Notes on an Antibody Fv Against the Bacterial Protein B174

The target is B174, a bacterial protein, or possibly one domain of a longer one. Its sequence carries the paired C-x-H and C-x-x-H motifs typical of Rieske iron-sulfur proteins. The binder is an antibody Fv, made of a heavy-chain domain (VH) and a light-chain domain (VL). Everything below, structures and binding outcomes alike, is a computational estimate drawn from modelled interfaces; none of it has been measured.

Target sequence: MPVGGKWVKVASADELSNCQVMGVEAMGIPVALYSVDGEVFATADMCSHGKARLSDGYLDELEIECPLHQGTFDIRTGAPVKAPCVVPVQSFPARIENSEVLVFIDE

Starting binder: VH: EVQLQQSGAELARPGASVKLSCKASGYTFTDYDMQWVKQRPGQGLEWIGAIYPEDGRTRYIQNFKGKATLTADKSSSTAYMQLSSLASEDSAVYYCARMPDYDDDDLFEYWGQGTSVTVSS VL: DIVMTQSPASLSMAIGEKVTIRCITSTDVREFLNWYQQKPGEPPKLLISEANKLQPGVPSRFSSSGYGTDFVFTIENMLSEDVADYYCLQSKNMLSTFGGGTKLEIK

Folding the sequences together gives this model.
Amino acid sequence: MPVGGKWVKVASADELSNCQVMGVEAMGIPVALYSVDGEVFATADMCSHGKARLSDGYLDELEIECPLHQGTFDIRTGAPVKAPCVVPVQSFPARIENSEVLVFIDE
Amino acid sequence: EVQLQQSGAELARPGASVKLSCKASGYTFTDYDMQWVKQRPGQGLEWIGAIYPEDGRTRYIQNFKGKATLTADKSSSTAYMQLSSLASEDSAVYYCARMPDYDDDDLFEYWGQGTSVTVSS
Amino acid sequence: DIVMTQSPASLSMAIGEKVTIRCITSTDVREFLNWYQQKPGEPPKLLISEANKLQPGVPSRFSSSGYGTDFVFTIENMLSEDVADYYCLQSKNMLSTFGGGTKLEIK
Repeated sequence: MPVGGKWVKVASADELSNCQVMGVEAMGIPVALYSVDGEVFATADMCSHGKARLSDGYLDELEIECPLHQGTFDIRTGAPVKAPCVVPVQSFPARIENSEVLVFIDE
Repeated sequence: EVQLQQSGAELARPGASVKLSCKASGYTFTDYDMQWVKQRPGQGLEWIGAIYPEDGRTRYIQNFKGKATLTADKSSSTAYMQLSSLASEDSAVYYCARMPDYDDDDLFEYWGQGTSVTVSS
Repeated sequence: DIVMTQSPASLSMAIGEKVTIRCITSTDVREFLNWYQQKPGEPPKLLISEANKLQPGVPSRFSSSGYGTDFVFTIENMLSEDVADYYCLQSKNMLSTFGGGTKLEIK
């Protein structure tokens, strides 16, 4: 359980459900949000391999493909799945509360 | 030189399936996505989907899920599209096209010549 | 699916006139919008990628601008060889939708 951080409201649940993938900012940090089967996930929005935004990429089940190259990351953990990605991106705890998407930012 | 050679015209009955091919040469087949596009006579272009031949990953626009199936054979550098449950609205010219490398200065797309599919009773 | 509204559907222009074609998207596609030219009996040809990046070998009289949902394609000083159908294509999140097309003819 994270300590020393806080939950930040970043989007409406309806908006994320409609688009499935969106970029937001949480306390100045670019964050990619994902909606899969009613669950929400969050990672850093910047691809670790380059300067592309993961929120501009293709979401297939639980993998987000970087639009700059064909590498993919697990949206639950930020771990690289498919080459050429080898460096993980940060993941963040995320949840829906009162029709809002919240992301936990560790301070 | 990059070339995409598509298979010849198809005549099919309603309810049947056809499998179109797109043979690539002049580049490393597994390095680039291959996209597919439909054009009905006198109508506009419709994007169908794409395949990454290295590992066979596909993505489709919603309207073509269940209609089109994209595959690739790395050993022959050939991409395929199967169209199932053919109906009159599937009569069209179908193109394959190689997408450019997104992070590279190579901005060229290359297109096949198109394959005509005619669905008739 | 992102809905594309391309206008006008057809356009008759005299040699030397300025051609303007517009493309409106139903959601924000950022810079992920391309322009294609198609002549009769030929496959489409990519002219402009990422809203404003002119493909090598394409004459400078072709240009485009826009971001997000509203895009404009321009041909300065129309020539007879510019008679063709023109299409916008969005590719946000690596999924694509074409506009309805514009038939360009000589007046």

Residues are numbered sequentially along each chain, not by an antibody scheme. The site on the target is mostly loop, with short stretches of helix and strand at its edges. It mixes three kinds of surface. Acidic side chains come from E15, D56 and E65, and basic ones from K51, R53 and K82. Y58, P67, L68 and P84 offer greasy or aromatic patches. Exposed backbone around S55, G57 and A83 can also form hydrogen bonds. Each step below tests one or more substitutions on the current lead, meaning the best design so far. Before reading past the description of the old residue, try to guess the outcome.

Step 1. The substitution is VH Y52→D, in CDR-H2. In the starting design, Y52 lays its aromatic ring against target Q70. The new design far outperforms the start in silico and becomes the current lead, so D52 is carried forward. D52 itself makes only slight contact with target H69. Elsewhere, VH Y102 now packs on target D56 and hydrogen-bonds to it, and VL T27 reaches N18, while VH R57 gives up a hydrogen bond to the backbone of Q70. D52's own contacts don't explain so large a gain; perhaps the smaller side chain lets the neighboring loops settle closer.

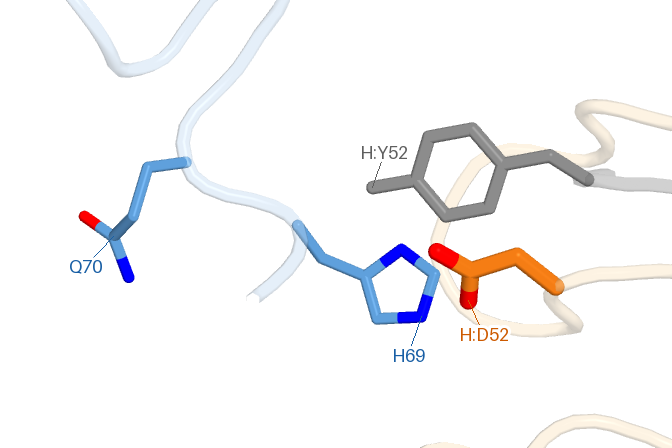
VH Y52→D, with the old side chain in gray, the new one in orange, and target residues H69 and Q70 in blue. Dashes in these pictures mark polar contacts in a single prediction; a bond that most other predictions lack is treated as absent in the text.

Step 2. Three substitutions arrive together: VH P53→A and D55→Y, both in CDR-H2, and VL M94→G in CDR-L3. Neither P53 nor D55 has a steady target contact, whereas M94 packs on target G57, Y58 and P67. In silico the triple variant underperforms the current lead, which stays in place. Y55 now packs on target P84, and VH R57 gains a hydrogen bond to the backbone of A83, but G94 has little more than a graze with D56. Losing the methionine's greasy side chain may be the cost, though this step can't separate the three changes.

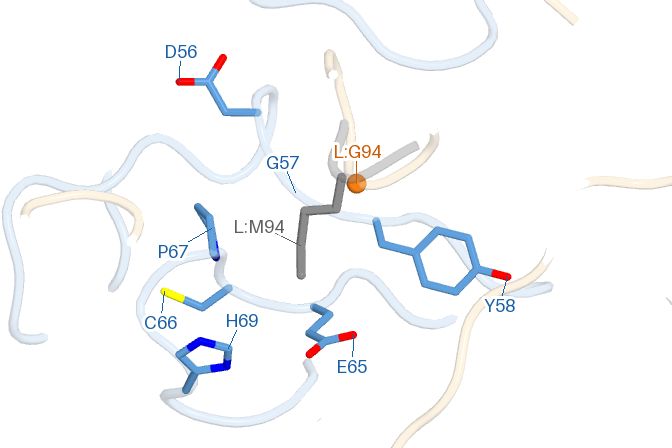
VL M94→G, shown with target residues D56, G57, Y58, E65, C66, P67 and H69.

Step 3. Here VH R57→T is tested in CDR-H2. In the current lead, R57 lies lightly against target E65, G71, T72, K82 and A83. The threonine variant far underperforms the lead in silico and is dropped. The model finds no dependable placement for it, so its new contacts can't be read. A likely reason is the loss of positive charge beside acidic E65, since threonine is both neutral and short.

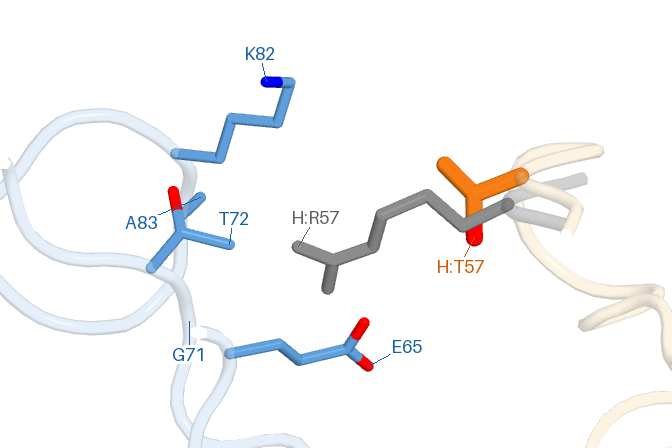
VH R57→T, laid onto the earlier design's pose, with target residues E65, G71, T72, K82 and A83.

Step 4. Next door in CDR-H2, the substitution is VH T58→N. T58 only brushes target Y58. Asparagine performs on par with the current lead in silico, and with no gain to keep, the lead is unchanged. N58 has no steady contact with the target, while VH R57 picks up a hydrogen bond to the backbone of A83. The position seems to sit at the margin of the interface, where swapping one small polar residue for another matters little.

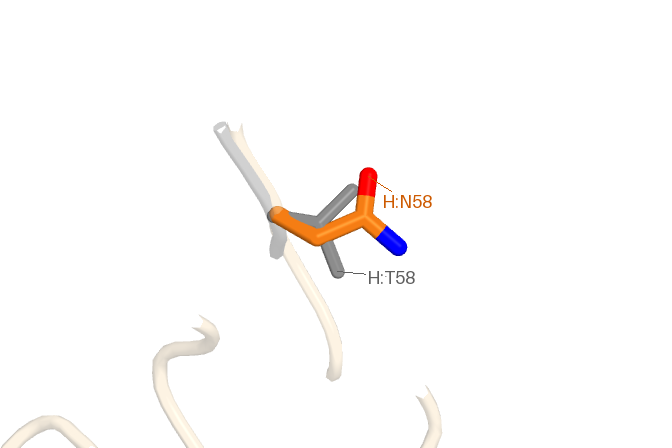
VH T58→N, with no target residue close enough to be drawn.

Step 5. The substitution VL L95→S falls in CDR-L3. L95 packs its greasy side chain against the ring of target Y58. With serine there, the design far underperforms the current lead in silico, and L95 is kept. S95 has no steady target contact. Serine is probably too small and too polar to replace leucine against an aromatic ring.

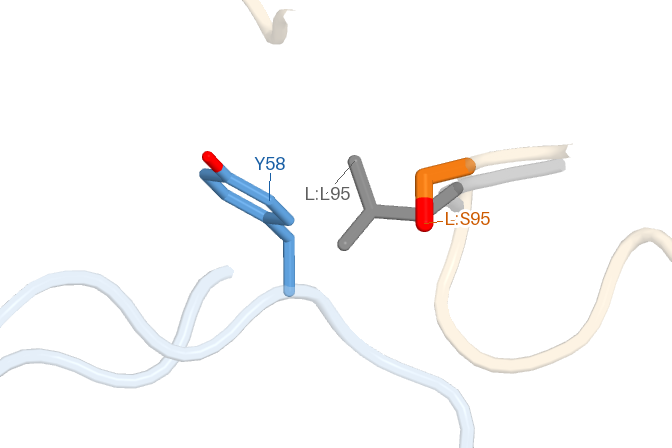
VL L95→S, shown with target residue Y58.

Step 6. In CDR-L1, VL R30→K exchanges one positive residue for another. R30 forms a salt bridge with target D56 and also packs on R53, a neighbor of like charge. The two designs come out level in silico, so the current lead keeps its arginine. K30 retains the salt bridge with D56 and the uneasy closeness to R53, but not the packing on it. The shared positive charge probably counts for more here than the shape that carries it.

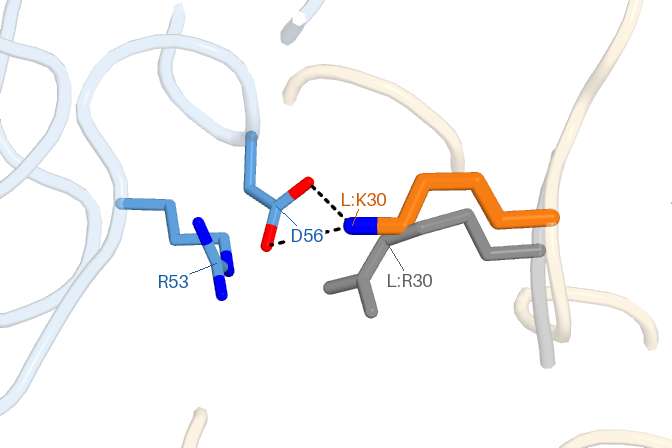
VL R30→K, shown with target residues R53 and D56.

Step 7. The same position is tested again, now as VL R30→S. The contacts at stake are those just described, the salt bridge with D56 and the packing on R53. This variant underperforms the current lead in silico, and R30 stays. S30 makes no steady contact with the target, and VL K92 loses its hydrogen bond to the backbone of S55. Serine has no charge to pair with D56, which is the plainest explanation.

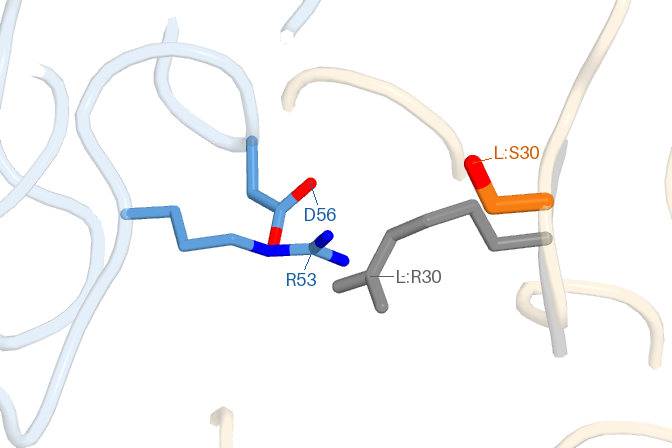
VL R30→S, shown with target residues R53 and D56.

Step 8. Three substitutions are made at once: VH R57→L in CDR-H2, VH Y102→F in CDR-H3 and VL K92→N in CDR-L3. R57 touches the E65 and K82 region lightly. Y102 packs on target A52, D56, P67 and L68 and hydrogen-bonds to D56. K92 forms a salt bridge with D56 and a hydrogen bond to the backbone of S55. The combination far underperforms the current lead in silico and is set aside, with no reliable pose from which to read new contacts. Two positive charges vanish near acidic residues, which may be the main harm, but the bundle can't show which change matters most.

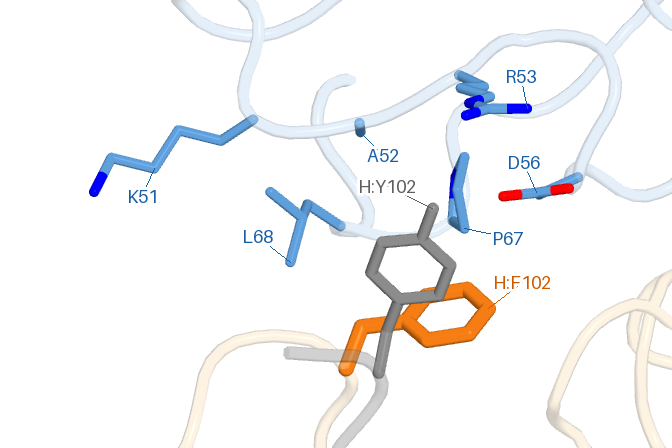
VH Y102→F, laid onto the earlier design's pose, with target residues K51, A52, R53, D56, P67 and L68.

Step 9. VH position 58 returns with T58→I. As before, the threonine being replaced only grazes target Y58. Isoleucine underperforms the current lead in silico and isn't adopted. I58 still does no more than graze Y58, but VH Y102 loses both its packing on D56 and its hydrogen bond there, and VL T27 lets go of N18. The bulkier, greasier side chain may disturb the fit of its surroundings without earning a contact of its own.

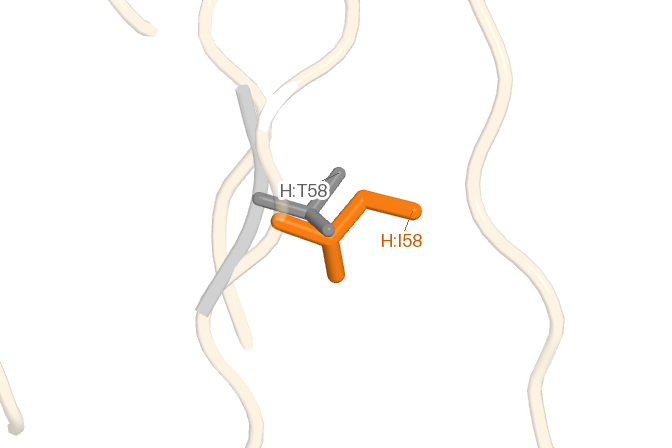
VH T58→I, with no target residue close enough to be drawn.

Step 10. The substitution is VH R57→N, at the CDR-H2 arginine that sits lightly among E65, G71, T72, K82 and A83. Asparagine leaves the design far behind the current lead in silico, so R57 remains. Again the model offers no trustworthy placement. Asparagine is polar, but it is shorter than arginine and uncharged, so polarity alone doesn't appear to be enough near E65.

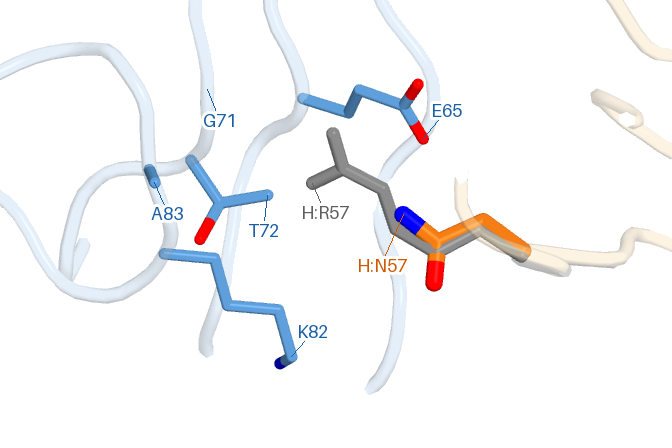
VH R57→N, laid onto the earlier design's pose, with target residues E65, G71, T72, K82 and A83.

Step 11. VH R57→Q puts a longer polar side chain at the same place, facing the same five target residues. This design, too, far underperforms the current lead in silico, and the arginine is retained. No new contacts can be read with confidence. Glutamine comes nearer to arginine in length yet still lacks its charge, which points to the charge as the likelier need.

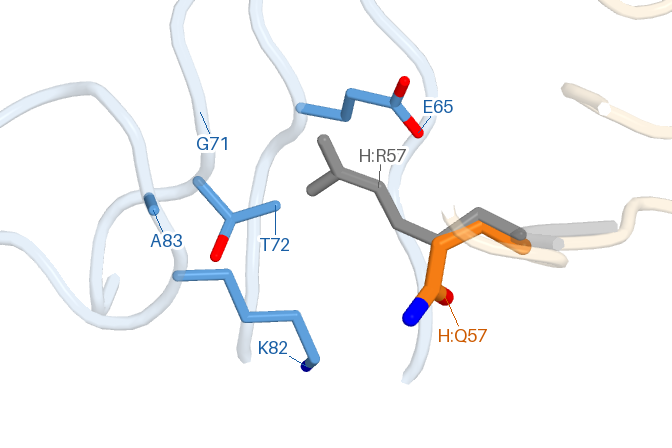
VH R57→Q, laid onto the earlier design's pose, with target residues E65, G71, T72, K82 and A83.

Step 12. Another triple: VH D103→S in CDR-H3, VL F32→N in CDR-L1 and VL N93→V in CDR-L3. D103 packs on target L68, F32 packs on D56, and the side chain of N93 hydrogen-bonds to the backbone of S55 and G57. Together the changes far underperform the current lead in silico, and none is kept. The modelled pose is too uncertain to describe. Valine's side chain can't form the hydrogen bonds that asparagine's does, a plausible part of the loss, but the three effects remain entangled.

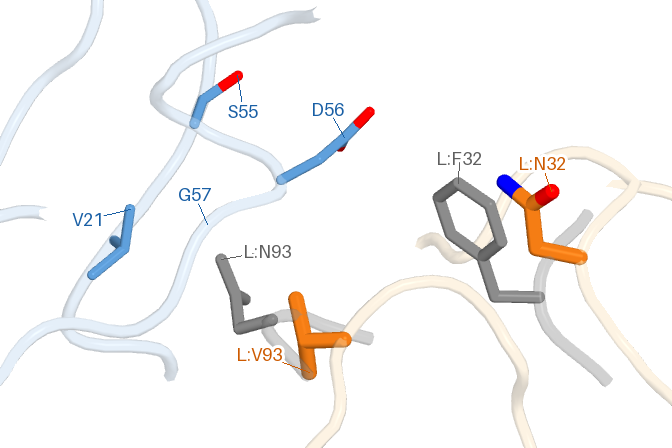
VL N93→V and F32→N, laid onto the earlier design's pose, with target residues V21, S55, D56 and G57.

Step 13. VH Y102→F now stands alone in CDR-H3. Y102 packs on A52, D56, P67 and L68 and hydrogen-bonds to D56, so the change removes a hydroxyl from what looks like a busy residue. In silico the variant matches the current lead, which is left as it is. Surprisingly, F102 has no steady target contact at all. The contacts don't explain why losing so many costs so little, a reminder that a long contact list isn't proof of importance.

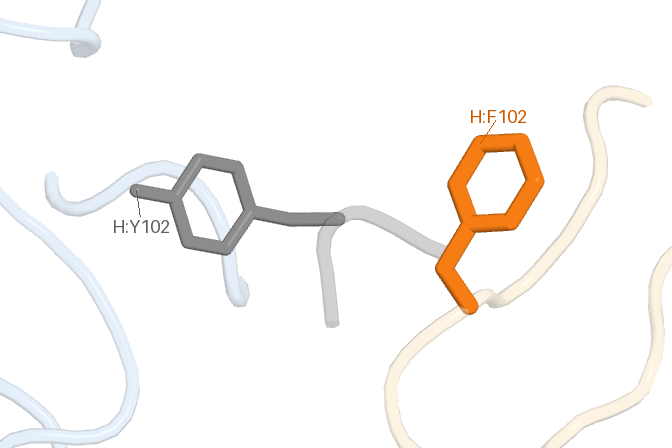
VH Y102→F, with the old binder laid onto the new pose and no target residue close enough to be drawn.

Step 14. VH D55→Y, in CDR-H2, is tried on its own. D55 has no steady contact with the target. The tyrosine variant outperforms the current lead in silico and replaces it, so Y55 joins D52 in the design. Y55 packs on target A83 and P84, R57 gains a hydrogen bond to the backbone of A83, and VL K92 shifts its hydrogen bond from the backbone of S55 to that of V21. An aromatic ring suits a proline surface, which probably accounts for at least part of the gain.

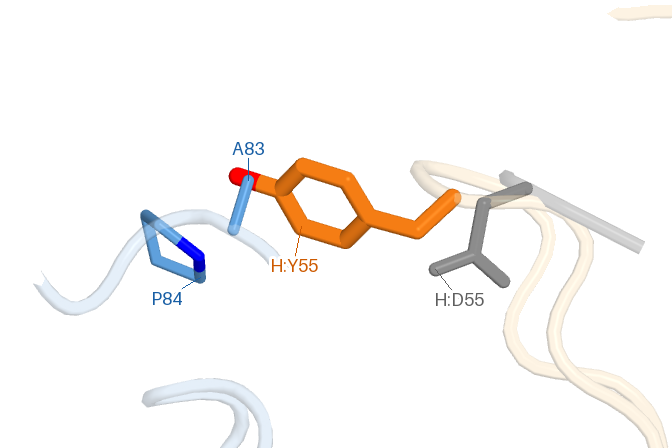
VH D55→Y, shown with target residues A83 and P84.

Step 15. In CDR-L3, the substitution is VL K92→V. In the new lead, the K92 side chain hydrogen-bonds to the backbone of target V21. Valine far underperforms the current lead in silico, and K92 stays. The model gives no dependable pose for the variant. Valine's side chain has neither a charge nor any hydrogen-bonding group, so it can't do what lysine does here.

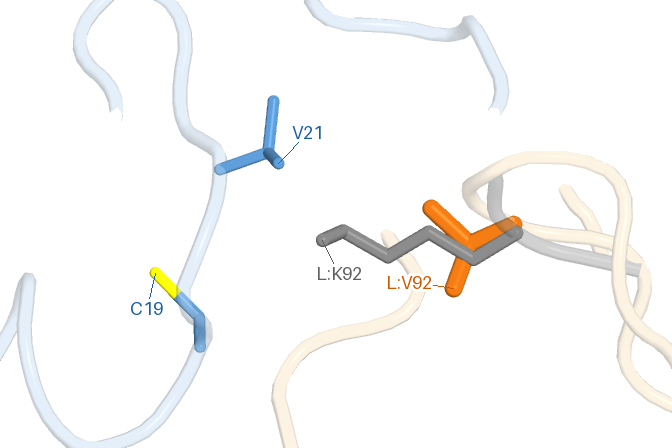
VL K92→V, laid onto the earlier design's pose, with target residues C19 and V21.

Step 16. The substitutions are VH P53→A in CDR-H2, with VL R30→K and F32→K in CDR-L1. P53 has no steady contact, R30 holds its salt bridge with D56 close to like-charged R53, and F32 packs on D56. The trio outperforms the current lead in silico, and all three are carried forward. K30 keeps the salt bridge, A53 and K32 have no steady contact, and Y55 no longer packs on A83. These contacts don't explain the gain. Extra positive charge near D56 might help, but no single change can be credited.

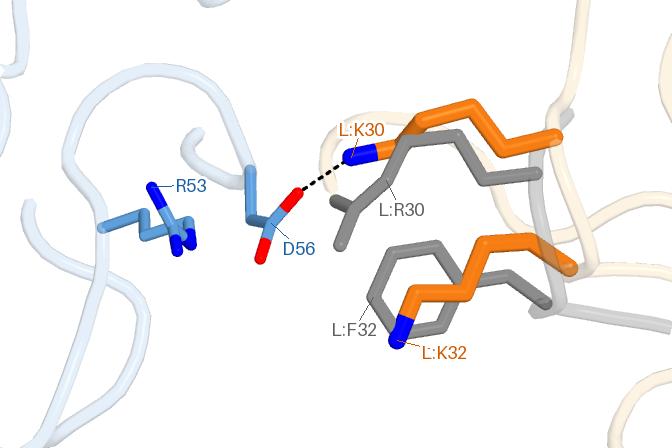
VL R30→K and F32→K, shown with target residues R53 and D56.

The best design overall is the one from step 16. It carries VH Y52→D, P53→A and D55→Y with VL R30→K and F32→K, and it is predicted to far outperform the start.

Final binder: VH: EVQLQQSGAELARPGASVKLSCKASGYTFTDYDMQWVKQRPGQGLEWIGAIDAEYGRTRYIQNFKGKATLTADKSSSTAYMQLSSLASEDSAVYYCARMPDYDDDDLFEYWGQGTSVTVSS VL: DIVMTQSPASLSMAIGEKVTIRCITSTDVKEKLNWYQQKPGEPPKLLISEANKLQPGVPSRFSSSGYGTDFVFTIENMLSEDVADYYCLQSKNMLSTFGGGTKLEIK

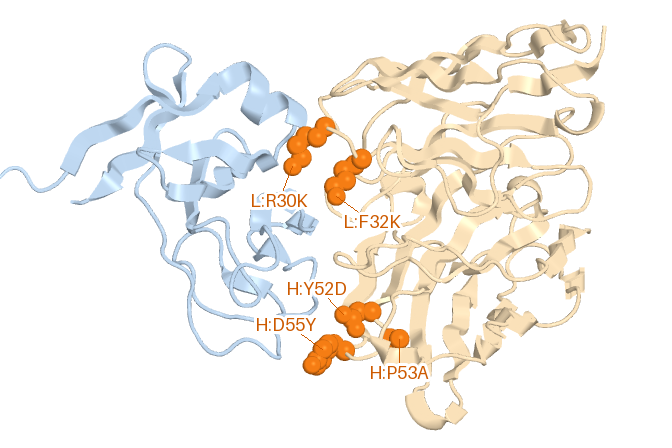
The whole final complex, with the target in pale blue, the binder in pale orange, and the side chains that differ from the start as orange spheres.

What does this target want from a binder? The predictions favor positive charge at a few exact places. VH 57 should be arginine, which pairs with E65 in the final model; neutral threonine, asparagine and glutamine each fail badly there in silico. VL 30 needs a positive side chain to face D56, and either lysine or arginine serves. VL 92 favors lysine, whose side chain reaches exposed backbone, over valine.

Greasy and aromatic contacts come next. VL 95 wants leucine against Y58, not serine, and VH 55 gains from tyrosine beside P84. VL M94 and N93 are probably worth keeping for their packing and their backbone hydrogen bonds, but each was changed only alongside others. VH 52 favors aspartate over tyrosine; in the final model it hydrogen-bonds to H69, despite sitting near like-charged E65.

Some positions are more forgiving. VH 58 accepts threonine or asparagine but not bulky isoleucine, and VH 102 tolerates phenylalanine in place of tyrosine. The roles of VH A53 and VL K32 remain unresolved. Above all, the predictions advise against removing charge near E65 and D56, or trimming the leucine that covers Y58.